# Side-chain choices in a minibinder for Host factor-I protein

The target was Host factor-I protein from Methanosarcinaceae, or possibly one domain of it. Its binding site combined a helical surface near the N-terminus with neighboring strands.

Target sequence: MASNGSDQRMQSFIVEHLLGQDVTVYCGGILTFRGNVKACSDGVLTLEITDGRYSHISVKEIITIQPDNS

The binder was a helical miniprotein of 87 residues.

Starting sequence: SESIRKVARLLAKVFAQDIEKKKAGELTEADLELLFLQAENILEKVLKPKSAEKMAEEMVKKFDAIADYSEKELEKFFLEFIKDELQ

Modelled complex:
């Protein structure tokens, strides 16, 4: 699967620095996605929204991802 | 032009967040790496990937020079930066 270098750099950053953190992710729509970073592999970020509920976000769709400091 | 204003607004937001970390003495190299990655992604809304990478690098190099700017001042700065580079 072809992905550009920035997507791979973003995935590596998330794995290295953001695992286990609460984040807010913006992908260009009206809504933002909030959750705890559980995993980021194969171009997919997995956030835990609440206990047992997950969101799966394509890394190539991420515009910004910010730790919430909470 | 509305796309460029939206891009400038997003850039101002992500830079302002790191400026606040700098003021608190909490800014890290990882924060700057993330700033670059996000700036590149934001700029790709209006620029080709290679141009966005170059412009993001130049903007991040300006971080210390604009660290006393408010978010509104940052938006104006980035709007003019993008407009000047596109001439």
């Amino acid at each position: 699967m072809a992905s550009n270098g920035s997507d791979q750099r973003m995935q590596s950053f998330i794995v290295e620095h953001l695992l286990g953190q609460d984040v807010t992710v913006y992908c260009g729509g009206i809504l933002t996605f909030r959750g705890n970073v559980k995993a980021c592999s194969d171009g997919v970020l997995t956030l835990e929204i609440t206990d047992g509920r997950y969101s799966h976000i394509s890394v190539k769709e991420i515009i910004t991802i910010q730790p919430d400091n909470s | 032009s509305e796309s460029i204003r939206k891009v400038a607004r997003l850039l101002a937001k992500v830079f302002a967040q790191d400026i606040e970390k700098k003021k608190a003495g909490e800014l890290t190299e990882a924060d700057l790496e993330l700033l670059f990655l996000q700036a590149e992604n934001i700029l790709e809304k209006v620029l080709k990937p290679k141009s966005a990478e170059k412009m993001a690098e130049e903007m991040v190099k300006k971080f210390d020079a604009i660290a006393d700017y408010s978010e509104k001042e940052l938006e104006k700065f980035f709007l003019e930066f993008i407009k000047d580079e596109l001439q």

All structures and effects described here were predicted, and none came from a binding measurement. Each design was compared with the working design, the best one up to that point.

## 1. L34F+Q38L

Our model suggested that L34F+Q38L hindered recognition of the target. In binder helix 2, F34 still lay against target F13 but traded target M10 for I65. L38 lost the glutamine's hydrogen bond to the target I65 backbone and only grazed the strand. Neighboring contacts also shifted, so neither change could be blamed alone. Both were discarded.

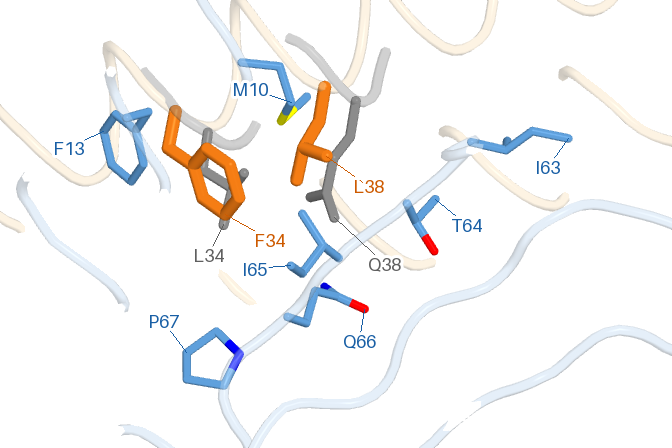
L34F+Q38L near target M10, F13 and I63 to P67, with old side chains in gray, new ones in orange and target residues in blue. Each close-up shows one of several predicted models, with close polar atoms joined by dashes; only those that persist from model to model count as bonds in the text.

## 2. E40G

In this binder, E40G was predicted to reduce binding sharply. E40 in helix 2 had formed a salt bridge with target R9, whereas the variant could not be placed reliably on the target. Glycine removes the side chain and makes the backbone more flexible, so it may have destabilized the helix. E40 was retained.

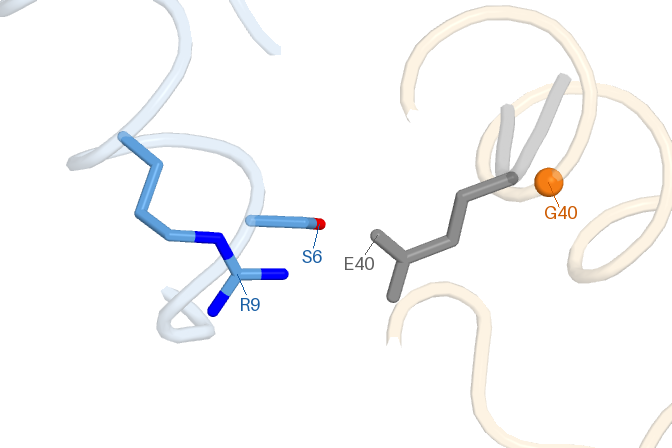
E40G, laid onto the earlier design's pose, near target S6 and R9.

## 3. I42V

The main point about I42V was that it weakened the modelled interaction. I42 in helix 2 had rested on target T64, but valine, one carbon smaller, scarcely reached target I63 and T64. Looser packing probably explained the loss, and isoleucine stayed.

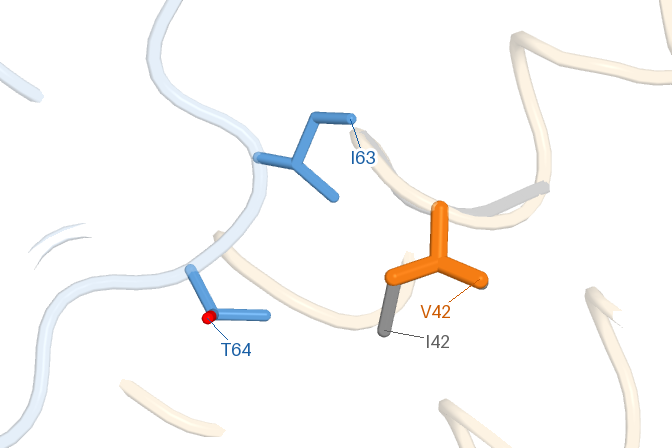
I42V beside target I63 and T64.

## 4. L37Q

L37Q was flagged for a large loss of predicted affinity. L37 in helix 2 had nestled against target R9, M10 and F13. Glutamine gained a hydrogen bond to the target M10 backbone but lost touch with F13. A polar amide seemed a poor substitute for leucine on this largely hydrophobic patch, and the change was dropped.

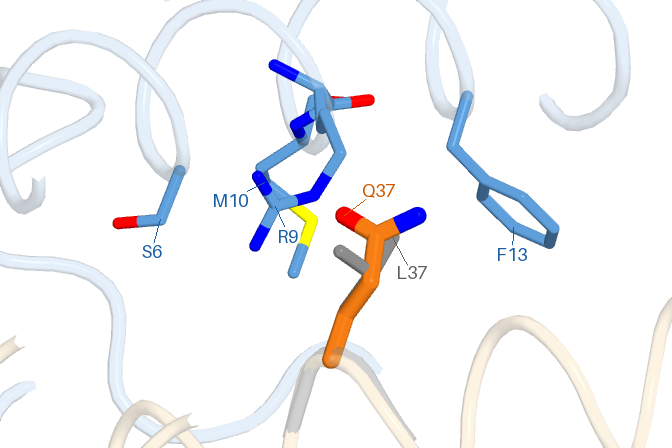
L37Q among target S6, R9, M10 and F13.

## 5. Q17I

Our model estimated that Q17I boosted binding. In helix 1, a hydrogen bond to target Q66 gave way to packing against the same residue. Exposed hydrogen bonds compete with water, so the nonpolar contact may have been worth more. This variant became the working design.

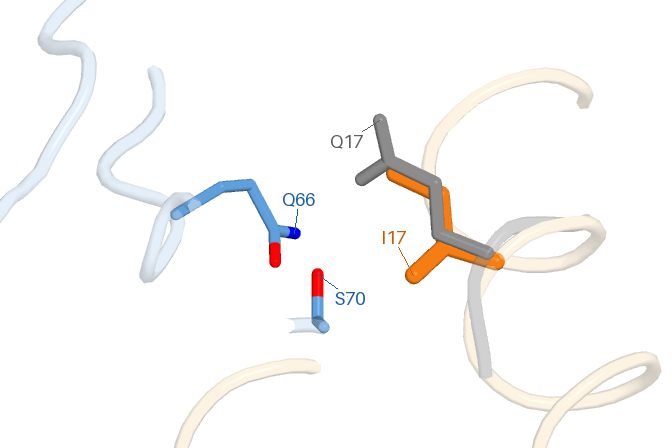
Q17I near target Q66 and S70.

## 6. Q38N

The model suggested that Q38N enhanced recognition of the target. Like glutamine, asparagine lay against target T64 and hydrogen-bonded to the target I65 backbone. The contacts therefore did not explain the gain, although a shorter side chain may give up less freedom in forming the same bond. Q38N was carried forward.

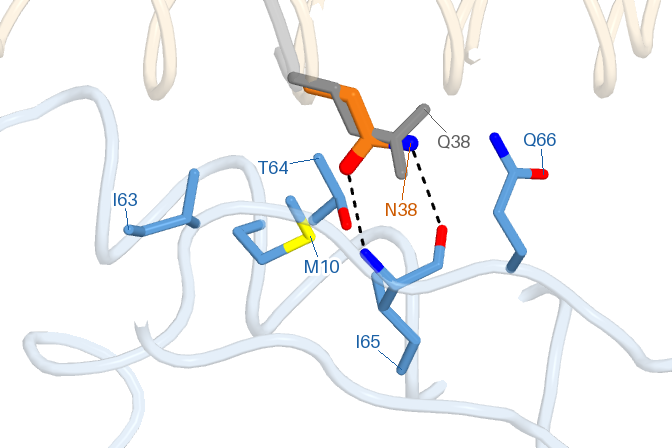
Q38N beside target M10 and I63 to Q66.

## 7. R5K

In this binder, R5K made little difference to predicted binding. This helix 1 position kept its positive charge, and neither side chain made lasting contact with the target. The working design kept R5.

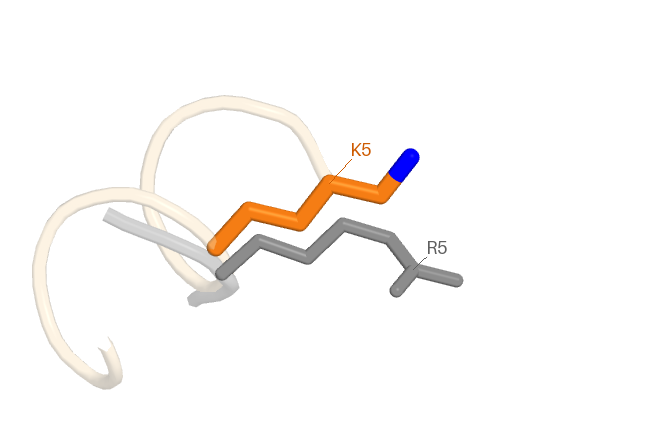
R5K, with no target residue close enough to be drawn.

## 8. K6E+P49A

Together, K6E+P49A strengthened the computed interaction. In helix 1, E6 brushed target Y26, which K6 had not engaged, while loop position 49 had no stable target contact before or after. Elsewhere, binder E40 met target S6, binder N41 hydrogen-bonded to the target I63 backbone, and binder K45 left target I63 for a salt bridge with target D7.

The benefit may thus have been indirect, through a reseating of helix 2, and could not be assigned to either change alone. Both entered the working design.

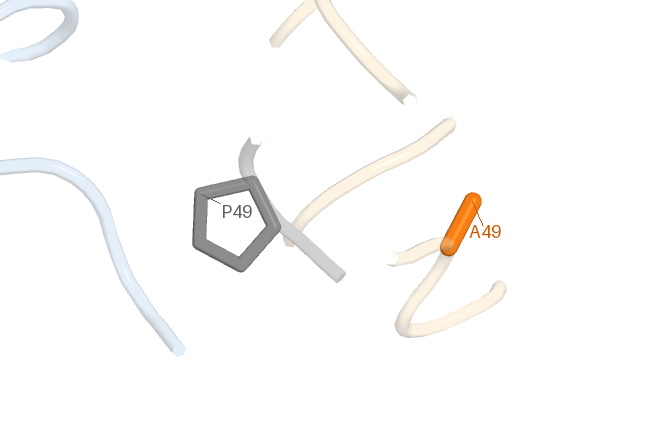
P49A, with the old binder laid onto the new pose and no target residue near enough to be drawn.

## 9. L34R+L37F

L34R+L37F was flagged for a loss of predicted affinity. Binder R34 kept target F13 and reached Q66 and P67, hydrogen-bonding to Q66, but gave up the hydrophobic target residues M10 and I65. Binder F37 kept the leucine's partners. Either lost nonpolar packing or the bulkier ring could have been responsible, and the pair was rejected.

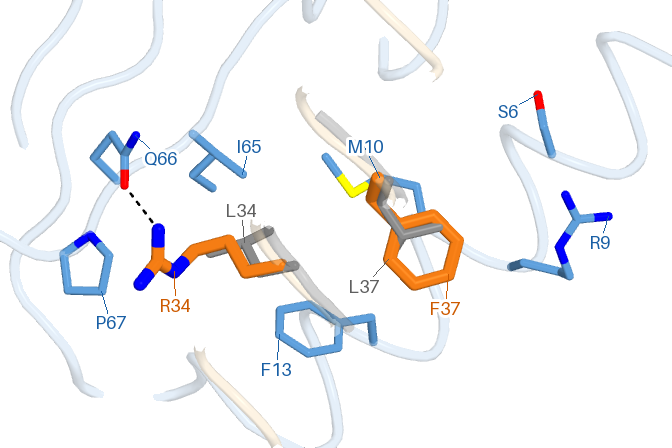
L34R+L37F near target R9, M10, F13 and I65 to P67.

## 10. L10F+L37W

Our model estimated that L10F+L37W greatly diminished binding. F10 in helix 1 still lay on target Y26, and binder W37 added target S6 to the leucine's contacts. However, binder V14, L34 and E40 parted from target T64, M10 and S6, respectively. The larger rings may have pushed their neighbors off the target, though their effects were not separated. Both leucines stayed.

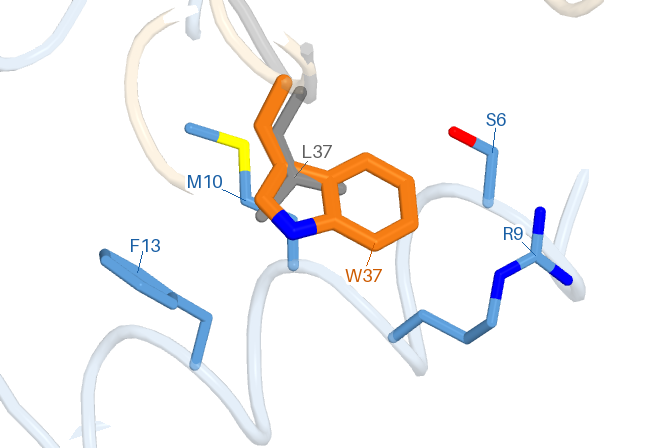
L37W among target S6, R9, M10 and F13.

## 11. E40R+E44K

The model suggested that E40R+E44K had little effect on recognition. In helix 2, R40 lost the salt bridge with target R9 but hydrogen-bonded to the target S6 backbone. Binder K44 kept a hydrogen bond to target S6 while losing target S3. Binder E33 and F36 now engaged target R9, perhaps in compensation. The working design was unchanged.

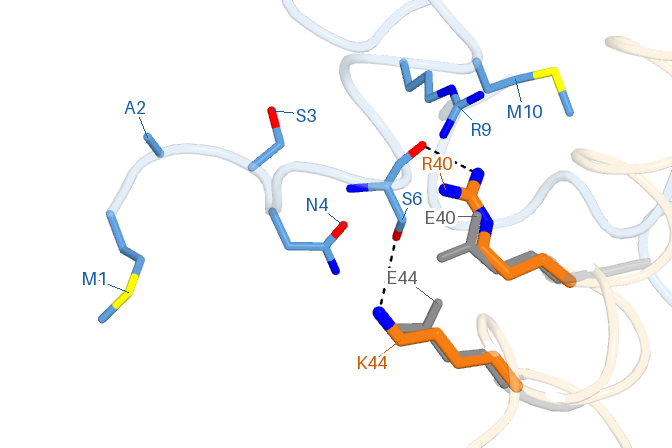
E40R+E44K near target S3, S6, R9 and M10.

## 12. E40N

In this binder, E40N left predicted binding about the same. Asparagine lost the salt bridge with target R9 and only skimmed target S6, while binder F36 picked up contact with R9. The bridge thus seemed dispensable here. This supported a backbone explanation for E40G, although glycine had been tried in an earlier working design. E40N was not adopted.

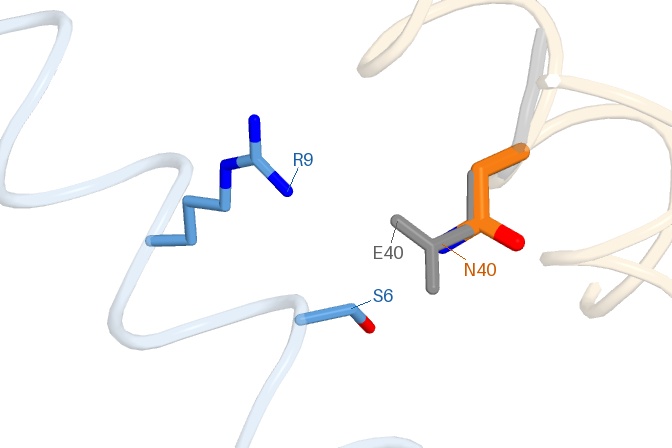
E40N beside target S6 and R9.

## 13. E6D

E6D left the modelled interaction essentially alone. The shorter acid kept the negative charge but lost the faint contact with target Y26, implying that this contact contributed little. The working design kept E6.

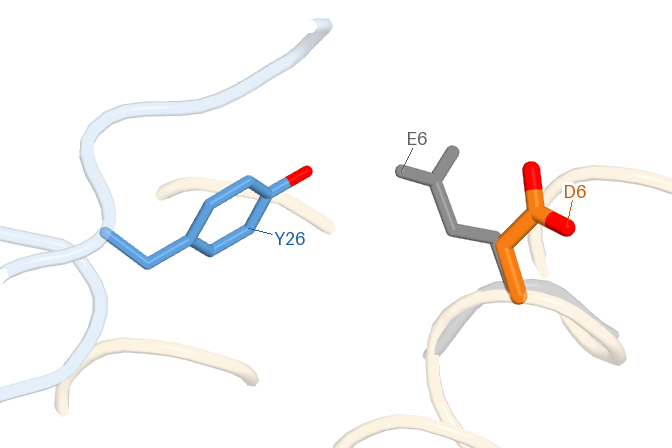
E6D near target Y26.

## 14. N38W

N38W was flagged for a drop in computed affinity. Tryptophan preserved the hydrogen bond to the target I65 backbone and spread across target T64, I65 and Q66. Meanwhile, binder V14 and I42 lost target T64, and binder I17 lost target Q66. The ring apparently displaced useful packing, and N38 was retained.

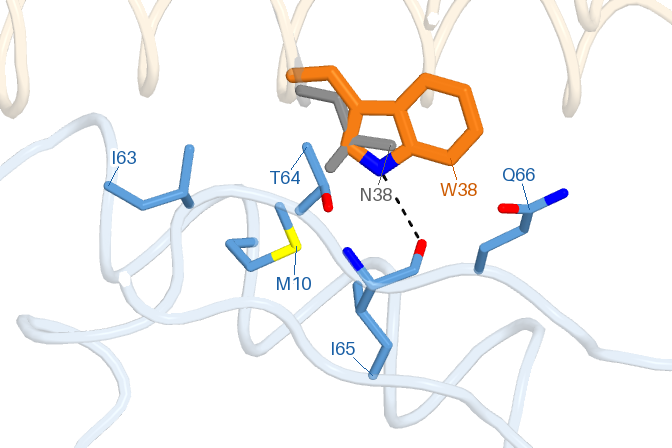
N38W beside target M10 and I63 to Q66.

## 15. I17V

Our model estimated that I17V did not appreciably change binding. Valine still rested against target Q66, so a smaller branched side chain seemed sufficient here, in contrast to binder position 42. I17 stayed in the working design.

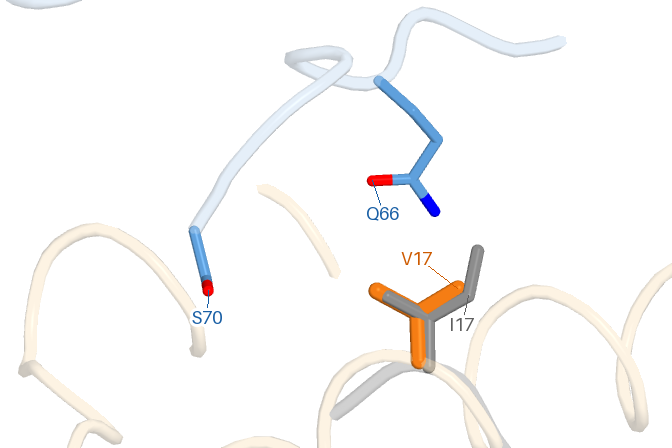
I17V near target Q66 and S70.

## 16. E44K

The model suggested that E44K alone hardly affected recognition. Lysine maintained the hydrogen bond to target S6 but no longer touched target S3. Binder E40 also lost target S6, and binder E53 lost its salt bridge with target R9. These contacts appeared to matter little, and the change was not carried forward.

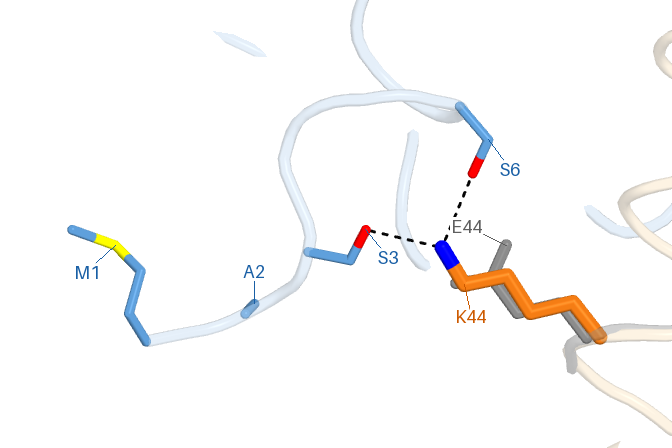
E44K beside target M1, A2, S3 and S6.

## 17. E40W

In this binder, E40W was expected to leave binding much as it was. Tryptophan replaced the salt bridge with packing along target G5, S6 and R9, while binder E44 lost its hydrogen bond to target S6. Position 40 seemed to have room for a large ring, but without a clear gain the working design stood.

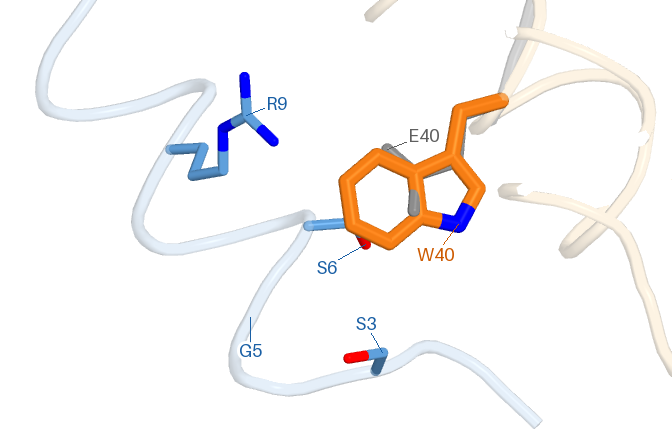
E40W near target S3, G5, S6 and R9.

## What the target wanted from a binder

The best design was design 8, which carried K6E+Q17I+Q38N+P49A. It ranked far above the start in the predictions, and its interface was modelled with confidence.

Final sequence: SESIREVARLLAKVFAIDIEKKKAGELTEADLELLFLNAENILEKVLKAKSAEKMAEEMVKKFDAIADYSEKELEKFFLEFIKDELQ

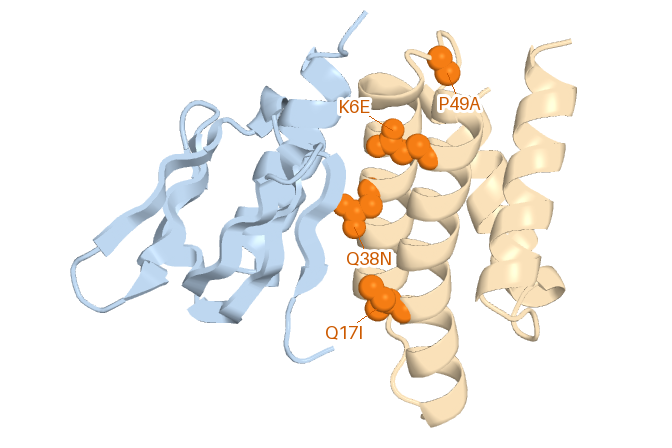
The final complex, with the target in pale blue, the binder in pale orange and side chains that differ from the start as orange spheres.

Binder helix 2 carried most of the interface. Against target M10 and F13, the predictions favored leucine at binder positions 34 and 37, although position 34 was never changed alone. Along the target strand, they favored asparagine at position 38 to bond with the backbone and isoleucine at 42 to reach target T64. Binder N41 and K45 supplied further hydrogen bonds to the target backbone.

In helix 1, the predictions favored a branched nonpolar residue at position 17, facing target Q66. K6E was favored together with the loop change P49A. Binder positions 40 and 44 tolerated charge reversal, and 40 also accepted an amide or an aromatic ring.

The predictions argued against glycine at binder position 40, glutamine at 37, valine at 42 and tryptophan at 38, as well as the combinations that put an aromatic ring at 37. At the center of this site, they favored side chains that reached the target without crowding their neighbors.